Biochemist: A phenylalanine on one of the target's helices sits against a cluster of side chains from a 93-residue minibinder. The target is a bacterial 4Fe-4S Mo/W bis-MGD-type domain-containing protein.

Its sequence is: MKKTFDCIVCPMSCHLEVTKQKDDIQVRGNSCLKGAAFARQEMIEPMRMLTTTIRIEHAIYPLLPVITSRNVPKAKLFAIMEACKHVCVSAPVHVNDVIVKNIADSGADLLASRSMERRI

The starting binder is: DRDRDEDRDYGRVYRRDDRGNVHVDLLNIRARVLQSLILRPDRRDNRIDVEIPRDYDRGRLRIEDAWTDDDRRYIVVRFRQGGREYALIIDLN

Folding the sequences together gives this model.
């Protein structure tokens, strides 16, 4: 398996090539060891912020945009989505309100990523 | 873009058009709506073509890739903004 990344750990912004064969991970294009470590983490357990929507009542839109409070493992993304199906909140909400703590046992909270006023 | 269309389309920040494309409002971590995205399925594989309409915050947002799973239940859009990487996931059901 081969993927390319732009390294974000230094100002060089290296174009990285990462190849995985079974348990062997090889990195090319890095200017430093931190770039190689970043690429290996992405191949083993990529981490990223997740943003999606949940249901909200009494708002001008029926969906509230949400985001995780920190990076989550790629392996947890769909478990978080499944948990979001069962979440419904009522306006008003304010940006950064904690909607669900430790969603799907991911280590991250689910936060409102925008405020939504109550529709009267 | 008015409230009456919202009432018909329960449960979405996004909408599907009659060509099968998905229109999404993309939010940054500060709850600002950056711009709409247009997600176009590629019938050859699981790739999704992403269009960013003009009048958006260009130069601050980069689409890394977009794809759907084998069951076409989710669209995943990877993007970068402000030095951070994000995954936007849209439930197509």
């Amino acid at each position: 398996m081969k993927k390319t990344f732009d390294c974000i750990v230094c100002p060089m912004s290296c174009h990285l090539e990462v190849t995985k064969q079974k348990d062997d991970i090889q990195v090319r294009g890095n200017s430093c060891l931190k770039g190689a470590a970043f690429a290996r983490q992405e191949m083993i357990e990529p981490m990223r912020m997740l943003t999606t929507t949940i249901r909200i009542e009494h708002a001008i839109y029926p969906l509230l945009p949400v985001i995780t409070s920190r990076n989550v493992p790629k392996a947890k993304l769909f478990a978080i989505m499944e948990a979001c199906k069962h979440v419904c909140v009522s306006a008003p909400v304010h940006v950064n309100d904690v909607i669900v703590k430790n969603i799907a046992d991911s280590g991250a909270d689910l936060l409102a990523s925008r405020s939504m006023e109550r529709r009267i | 873009d008015r409230d009456r269309d919202e009432d018909r389309d329960y449960g979405r920040v996004y909408r599907r058009d009659d060509r099968g494309n998905v229109h999404v409002d993309l939010l940054n971590i500060r709850a600002r709506v950056l711009q709409s995205l247009i997600l176009r399925p590629d019938r050859r594989d699981n790739r999704i073509d992403v269009e960013i309409p003009r009048d958006y915050d260009r130069g601050r947002l980069r689409i890394e890739d977009a794809w759907t799973d084998d069951d076409r239940r989710y669209i995943v859009v990877r993007f970068r903004q402000g030095g951070r990487e994000y995954a936007l996931i849209i439930d197509l059901n």

How do they meet?

Structural biologist: All the structures and outcomes here are computed, and none is measured. That phenylalanine is target F78, contacted by binder W67, Y74, V76 and I89. The binder's seventh strand also forms backbone hydrogen bonds with target M49 and T51. Each variant is compared with the baseline, the best design up to that point.

Biochemist: What does F79T do, in the binder's sixth strand?

Structural biologist: It comes out behind in the prediction. F79 has no consistent target contact, yet with threonine the binder cannot be placed reliably. The ring may support the binder's own fold.

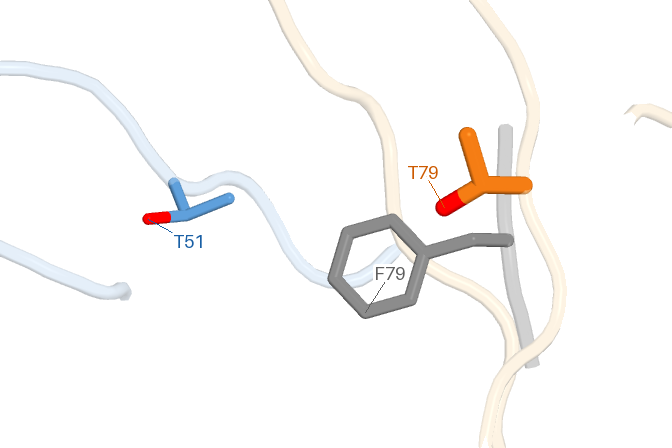
F79T near target T51, with the old side chain gray, the new one orange and target residues blue. The close-ups each come from a single predicted structure, whose polar contacts are dashed; the description keeps to bonds found in a majority of the models.

Biochemist: And R30V, in a binder loop?

Structural biologist: The modelled interaction gets weaker. R30 has no lasting hold on the target, and the valine variant's position is uncertain, so contacts offer no explanation.

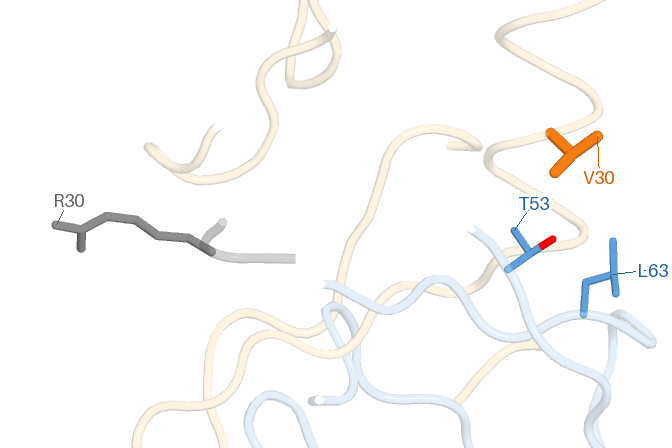
R30V laid onto the earlier design's pose, with target T53 and L63.

Biochemist: What about W67Y, in the fifth strand?

Structural biologist: This variant is predicted to bind much more tightly and becomes the baseline. Tryptophan rests against target F78, whereas tyrosine makes no persistent contact, and the binder repositions. Perhaps the smaller ring lets the rest of the interface settle better.

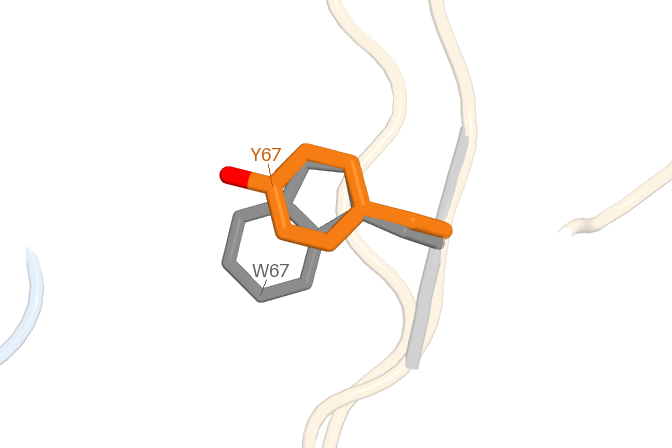
W67Y, with the old binder laid onto the new pose.

Biochemist: How does A87Y fare, in the seventh strand?

Structural biologist: It comes out about level in the prediction, so alanine stays. Both residues touch target R48 and pair with the backbone of M49 and T51. Tyrosine also reaches target L77, but the binder shifts: its V76 leaves target F78, and its R78 moves away from target R48. Gains and losses may cancel.

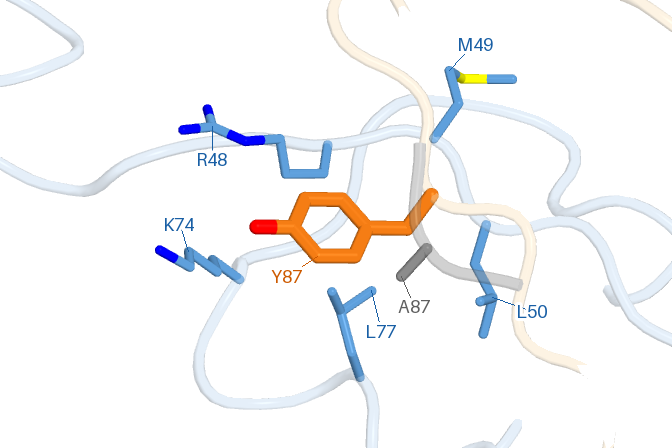
A87Y with target R48, M49, L50, K74 and L77.

Biochemist: What happens with the charge reversal R78E, in the sixth strand?

Structural biologist: The modelled interaction gets stronger, and R78E joins W67Y in the baseline. Arginine puts a positive charge against target R48. Glutamate, in an adjusted pose, forms salt bridges with target R48 and K74, so attraction plausibly replaces repulsion. Binder Y10 also gains a backbone hydrogen bond to target S113.

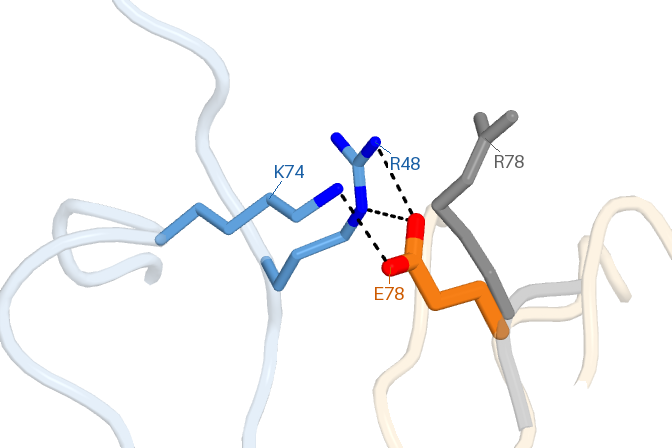
R78E with target R48 and K74, the old binder laid onto the new pose.

Biochemist: And Y86E, in the seventh strand?

Structural biologist: That one is predicted to bind more weakly. Tyrosine lies against target M49, while glutamate only grazes R48, M49 and T51, and binder I29 loses target V95. A charged group is probably a poor substitute for a ring beside methionine.

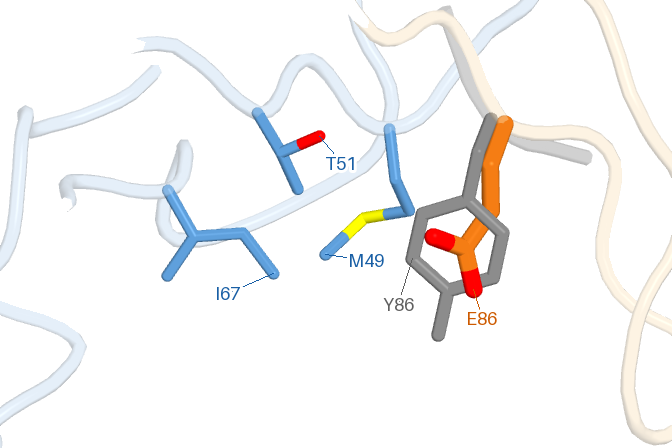
Y86E with target M49, T51 and I67.

Biochemist: What does R62K change, in the fifth strand?

Structural biologist: Predicted binding hardly moves, and arginine stays. Either residue forms a salt bridge with target D6, suggesting that either positive group serves.

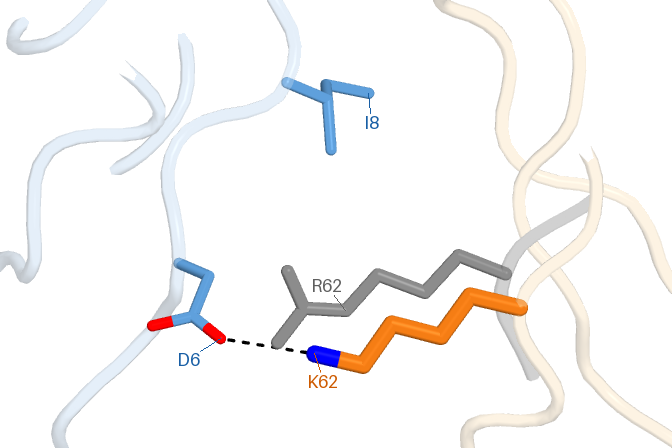
R62K with target D6 and I8.

Biochemist: How about Y10K, in the first strand?

Structural biologist: The prediction is essentially a tie, leaving the baseline unchanged. Tyrosine touches target S113 and makes a backbone hydrogen bond to it; with lysine, the bond goes to target R114. As the binder shifts, its A31 engages target S113 and R114, and its I29 trades target V95 for I67. The arrangements seem comparable.

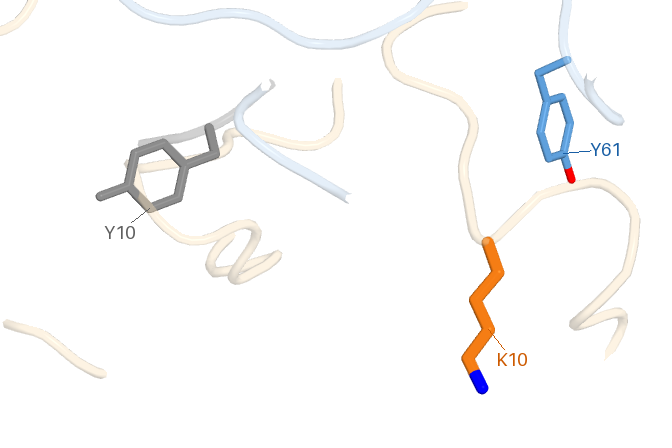
Y10K with target Y61, the old binder laid onto the new pose.

Biochemist: What comes of R73I, in a loop?

Structural biologist: It falls far behind in the prediction. Arginine sits near the similarly charged target K85, and isoleucine finds no regular partner. The binder moves, its Y10 and I29 losing target S113 and V95, and its R62 approaching target R48. Those changes may outweigh new contacts of binder E64 with target K74 and binder Y67 with target F78.

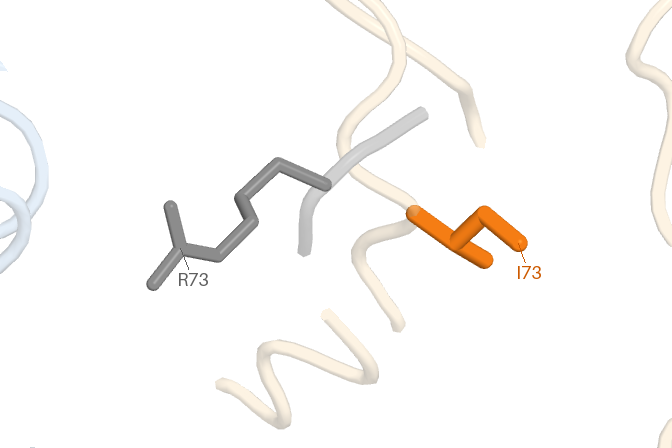
R73I, with the old binder laid onto the new pose.

Biochemist: And the loop substitution I29T?

Structural biologist: The modelled interaction is about as strong as before, and isoleucine stays. Isoleucine touches target V95, whereas threonine touches I67, and binder Y10 lets go of target S113. Neither lost contact appears essential.

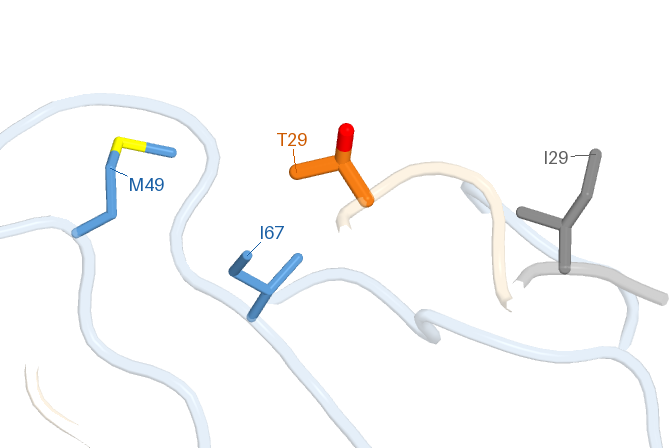
I29T with target M49 and I67, the old binder laid onto the new pose.

Biochemist: What about R8G, also in a loop?

Structural biologist: It makes little difference to predicted binding and is not kept. Glycine gives up arginine's hydrogen bond to target N96, which apparently contributes little.

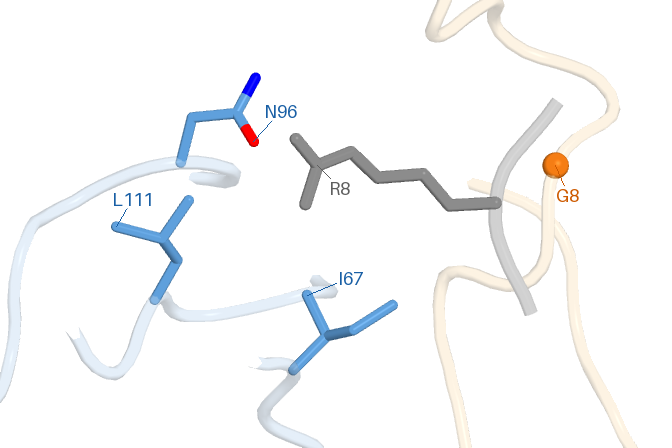
R8G with target I67, N96 and L111.

Biochemist: How does R80M do, in the sixth strand?

Structural biologist: It roughly matches the baseline in the prediction, so R80 remains. Arginine leans on target I8 and methionine does not, while binder I29 slips off target V95. Both contacts look dispensable.

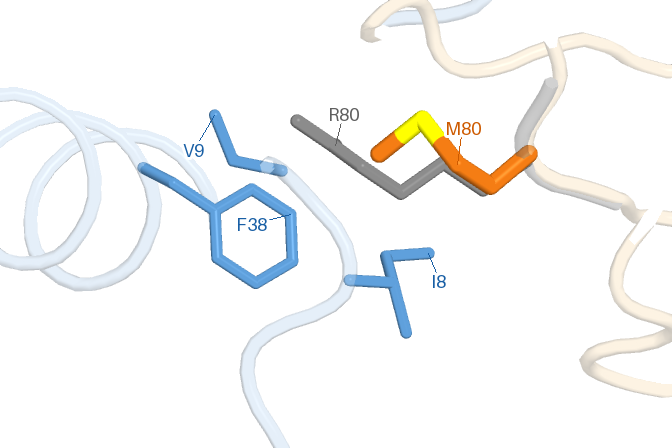
R80M with target I8, V9 and F38.

Biochemist: Back at binder position 78, what does E78Y do?

Structural biologist: Predicted binding holds about steady, and glutamate stays. The salt bridges to target R48 and K74 go, but tyrosine lies against both residues and L77. Binder E64 and E85 now pair with target R48, though E85 also nears the negative target E42. Packing and substitute salt bridges may make up the loss.

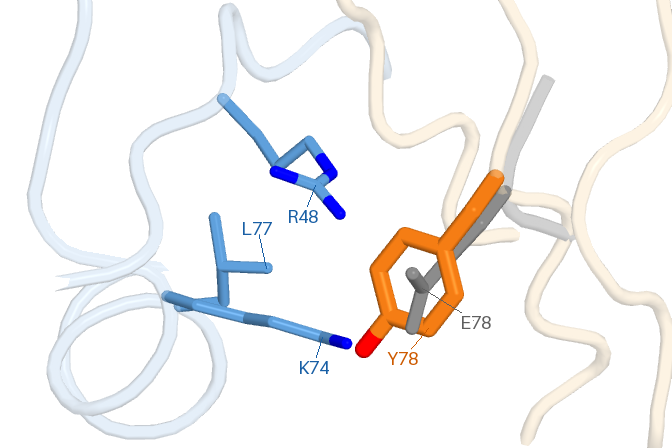
E78Y with target R48, K74 and L77.

Biochemist: What does A87Y do now that the baseline carries R78E?

Structural biologist: Here the modelled interaction gets weaker. Tyrosine keeps alanine's contacts, adds packing with target L50, K74 and L77, and hydrogen-bonds to the backbone of target P46. Binder E85 gains a salt bridge to target R48, but the pose changes, and binder Y10 and I29 lose target S113 and V95. On both backgrounds the bulky ring seems to displace the binder for no net benefit.

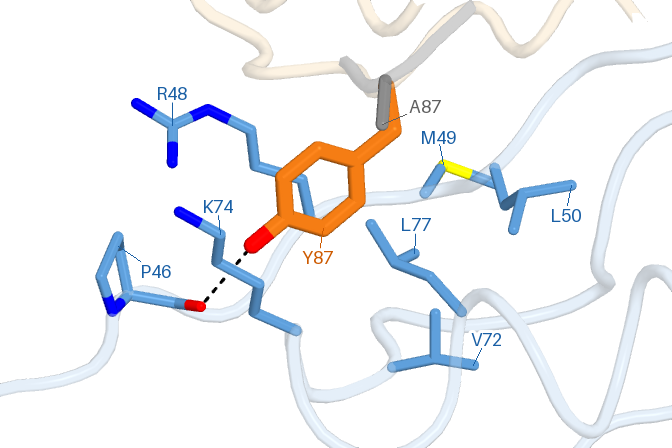
A87Y with target P46, R48, M49, L50, V72, K74 and L77.

Biochemist: And D9V, in the loop before the first strand?

Structural biologist: It comes out ahead in the prediction and is carried into the baseline. Aspartate only brushes target T51 and S113, and valine is similarly light on T51 and I67. Binder Y10 gains target P65 but loses its hydrogen bond to S113, binder I29 leaves target V95, and binder R12 nears target R114. These contacts don't clearly explain the gain, though valine may shed water more easily at the interface.

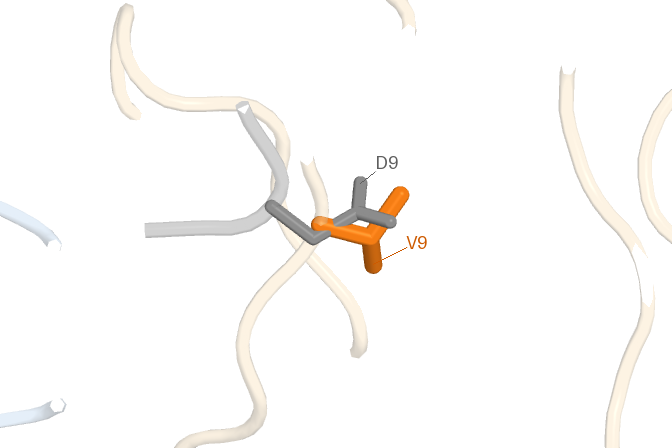
Close-up of D9V on the binder.

Biochemist: What is the result of E78I?

Structural biologist: The variant is predicted to bind more weakly. Isoleucine touches target R48 but forms no salt bridge and misses K74. Binder R62, R80 and I89 lose target D6, I8 and F78 respectively, although binder E85 gains target R48 and binder A87 gains target L77. Engaging both R48 and K74, as glutamate and tyrosine do, may be what matters.

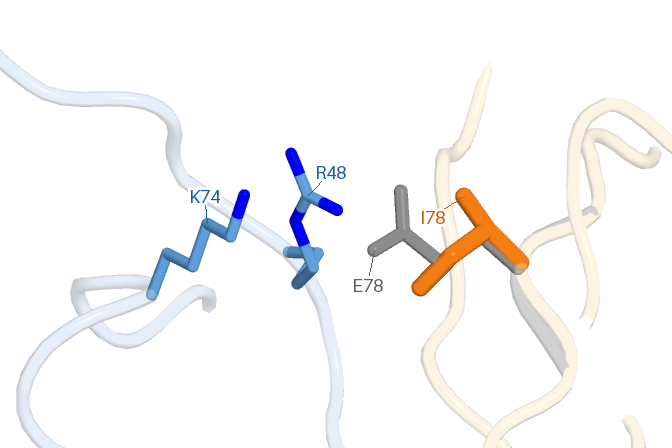
E78I with target R48 and K74.

Biochemist: And Y86F, in the seventh strand?

Structural biologist: The modelled interaction is practically unchanged, so tyrosine stays. Both rings rest on target M49 and I67. Taken with Y86E, this suggests that the ring matters and the hydroxyl is optional.

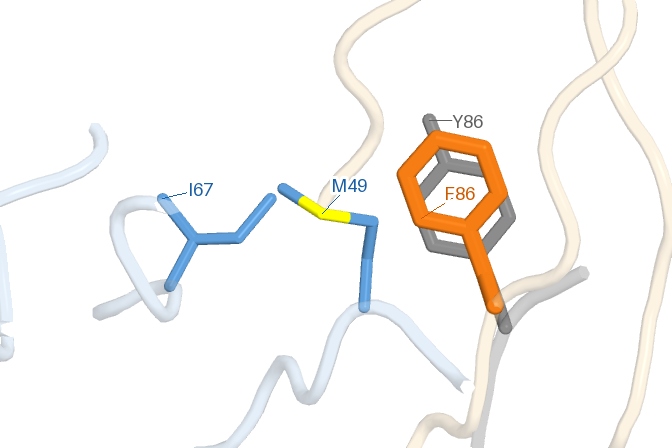
Y86F with target M49 and I67.

Biochemist: Which design ranks highest overall?

Structural biologist: D9V+W67Y+R78E comes out far ahead of the start in the prediction, with a confidently modelled interface.

Its sequence is: DRDRDEDRVYGRVYRRDDRGNVHVDLLNIRARVLQSLILRPDRRDNRIDVEIPRDYDRGRLRIEDAYTDDDRRYIVVEFRQGGREYALIIDLN

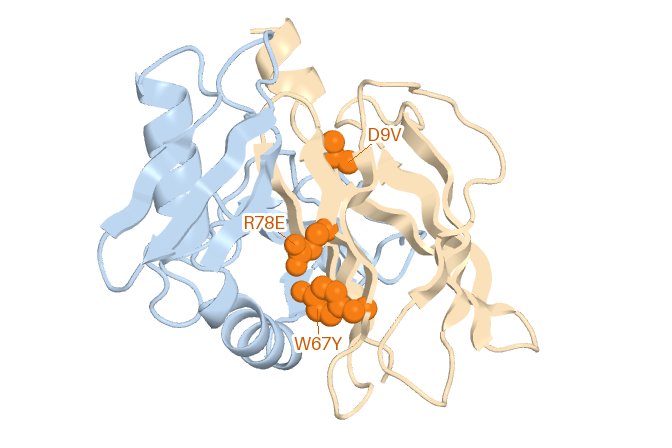
The whole final complex, with the target pale blue, the binder pale orange and the side chains of D9V+W67Y+R78E as orange spheres.

Biochemist: So what does this target want from a binder?

Structural biologist: The predictions favor a strand that pairs with target M49 and T51 through the backbone of binder E85, A87 and I89, with a ring at 86 and a small residue at 87. Binder Y74, V76 and I89 cover the hydrophobic patch around target F78. Complementary charges surround it: binder E78 meets target R48 and K74, binder R62 and R80 meet target D6, binder R73 meets target E82, and binder D91 meets target K85.

On the binder, they also favor tyrosine over tryptophan at 67, valine over aspartate at 9, and glutamate or tyrosine over arginine or isoleucine at 78. They count against Y86E, F79T, R30V and especially R73I, so even a residue with no obvious favorable contact deserves care before it is replaced.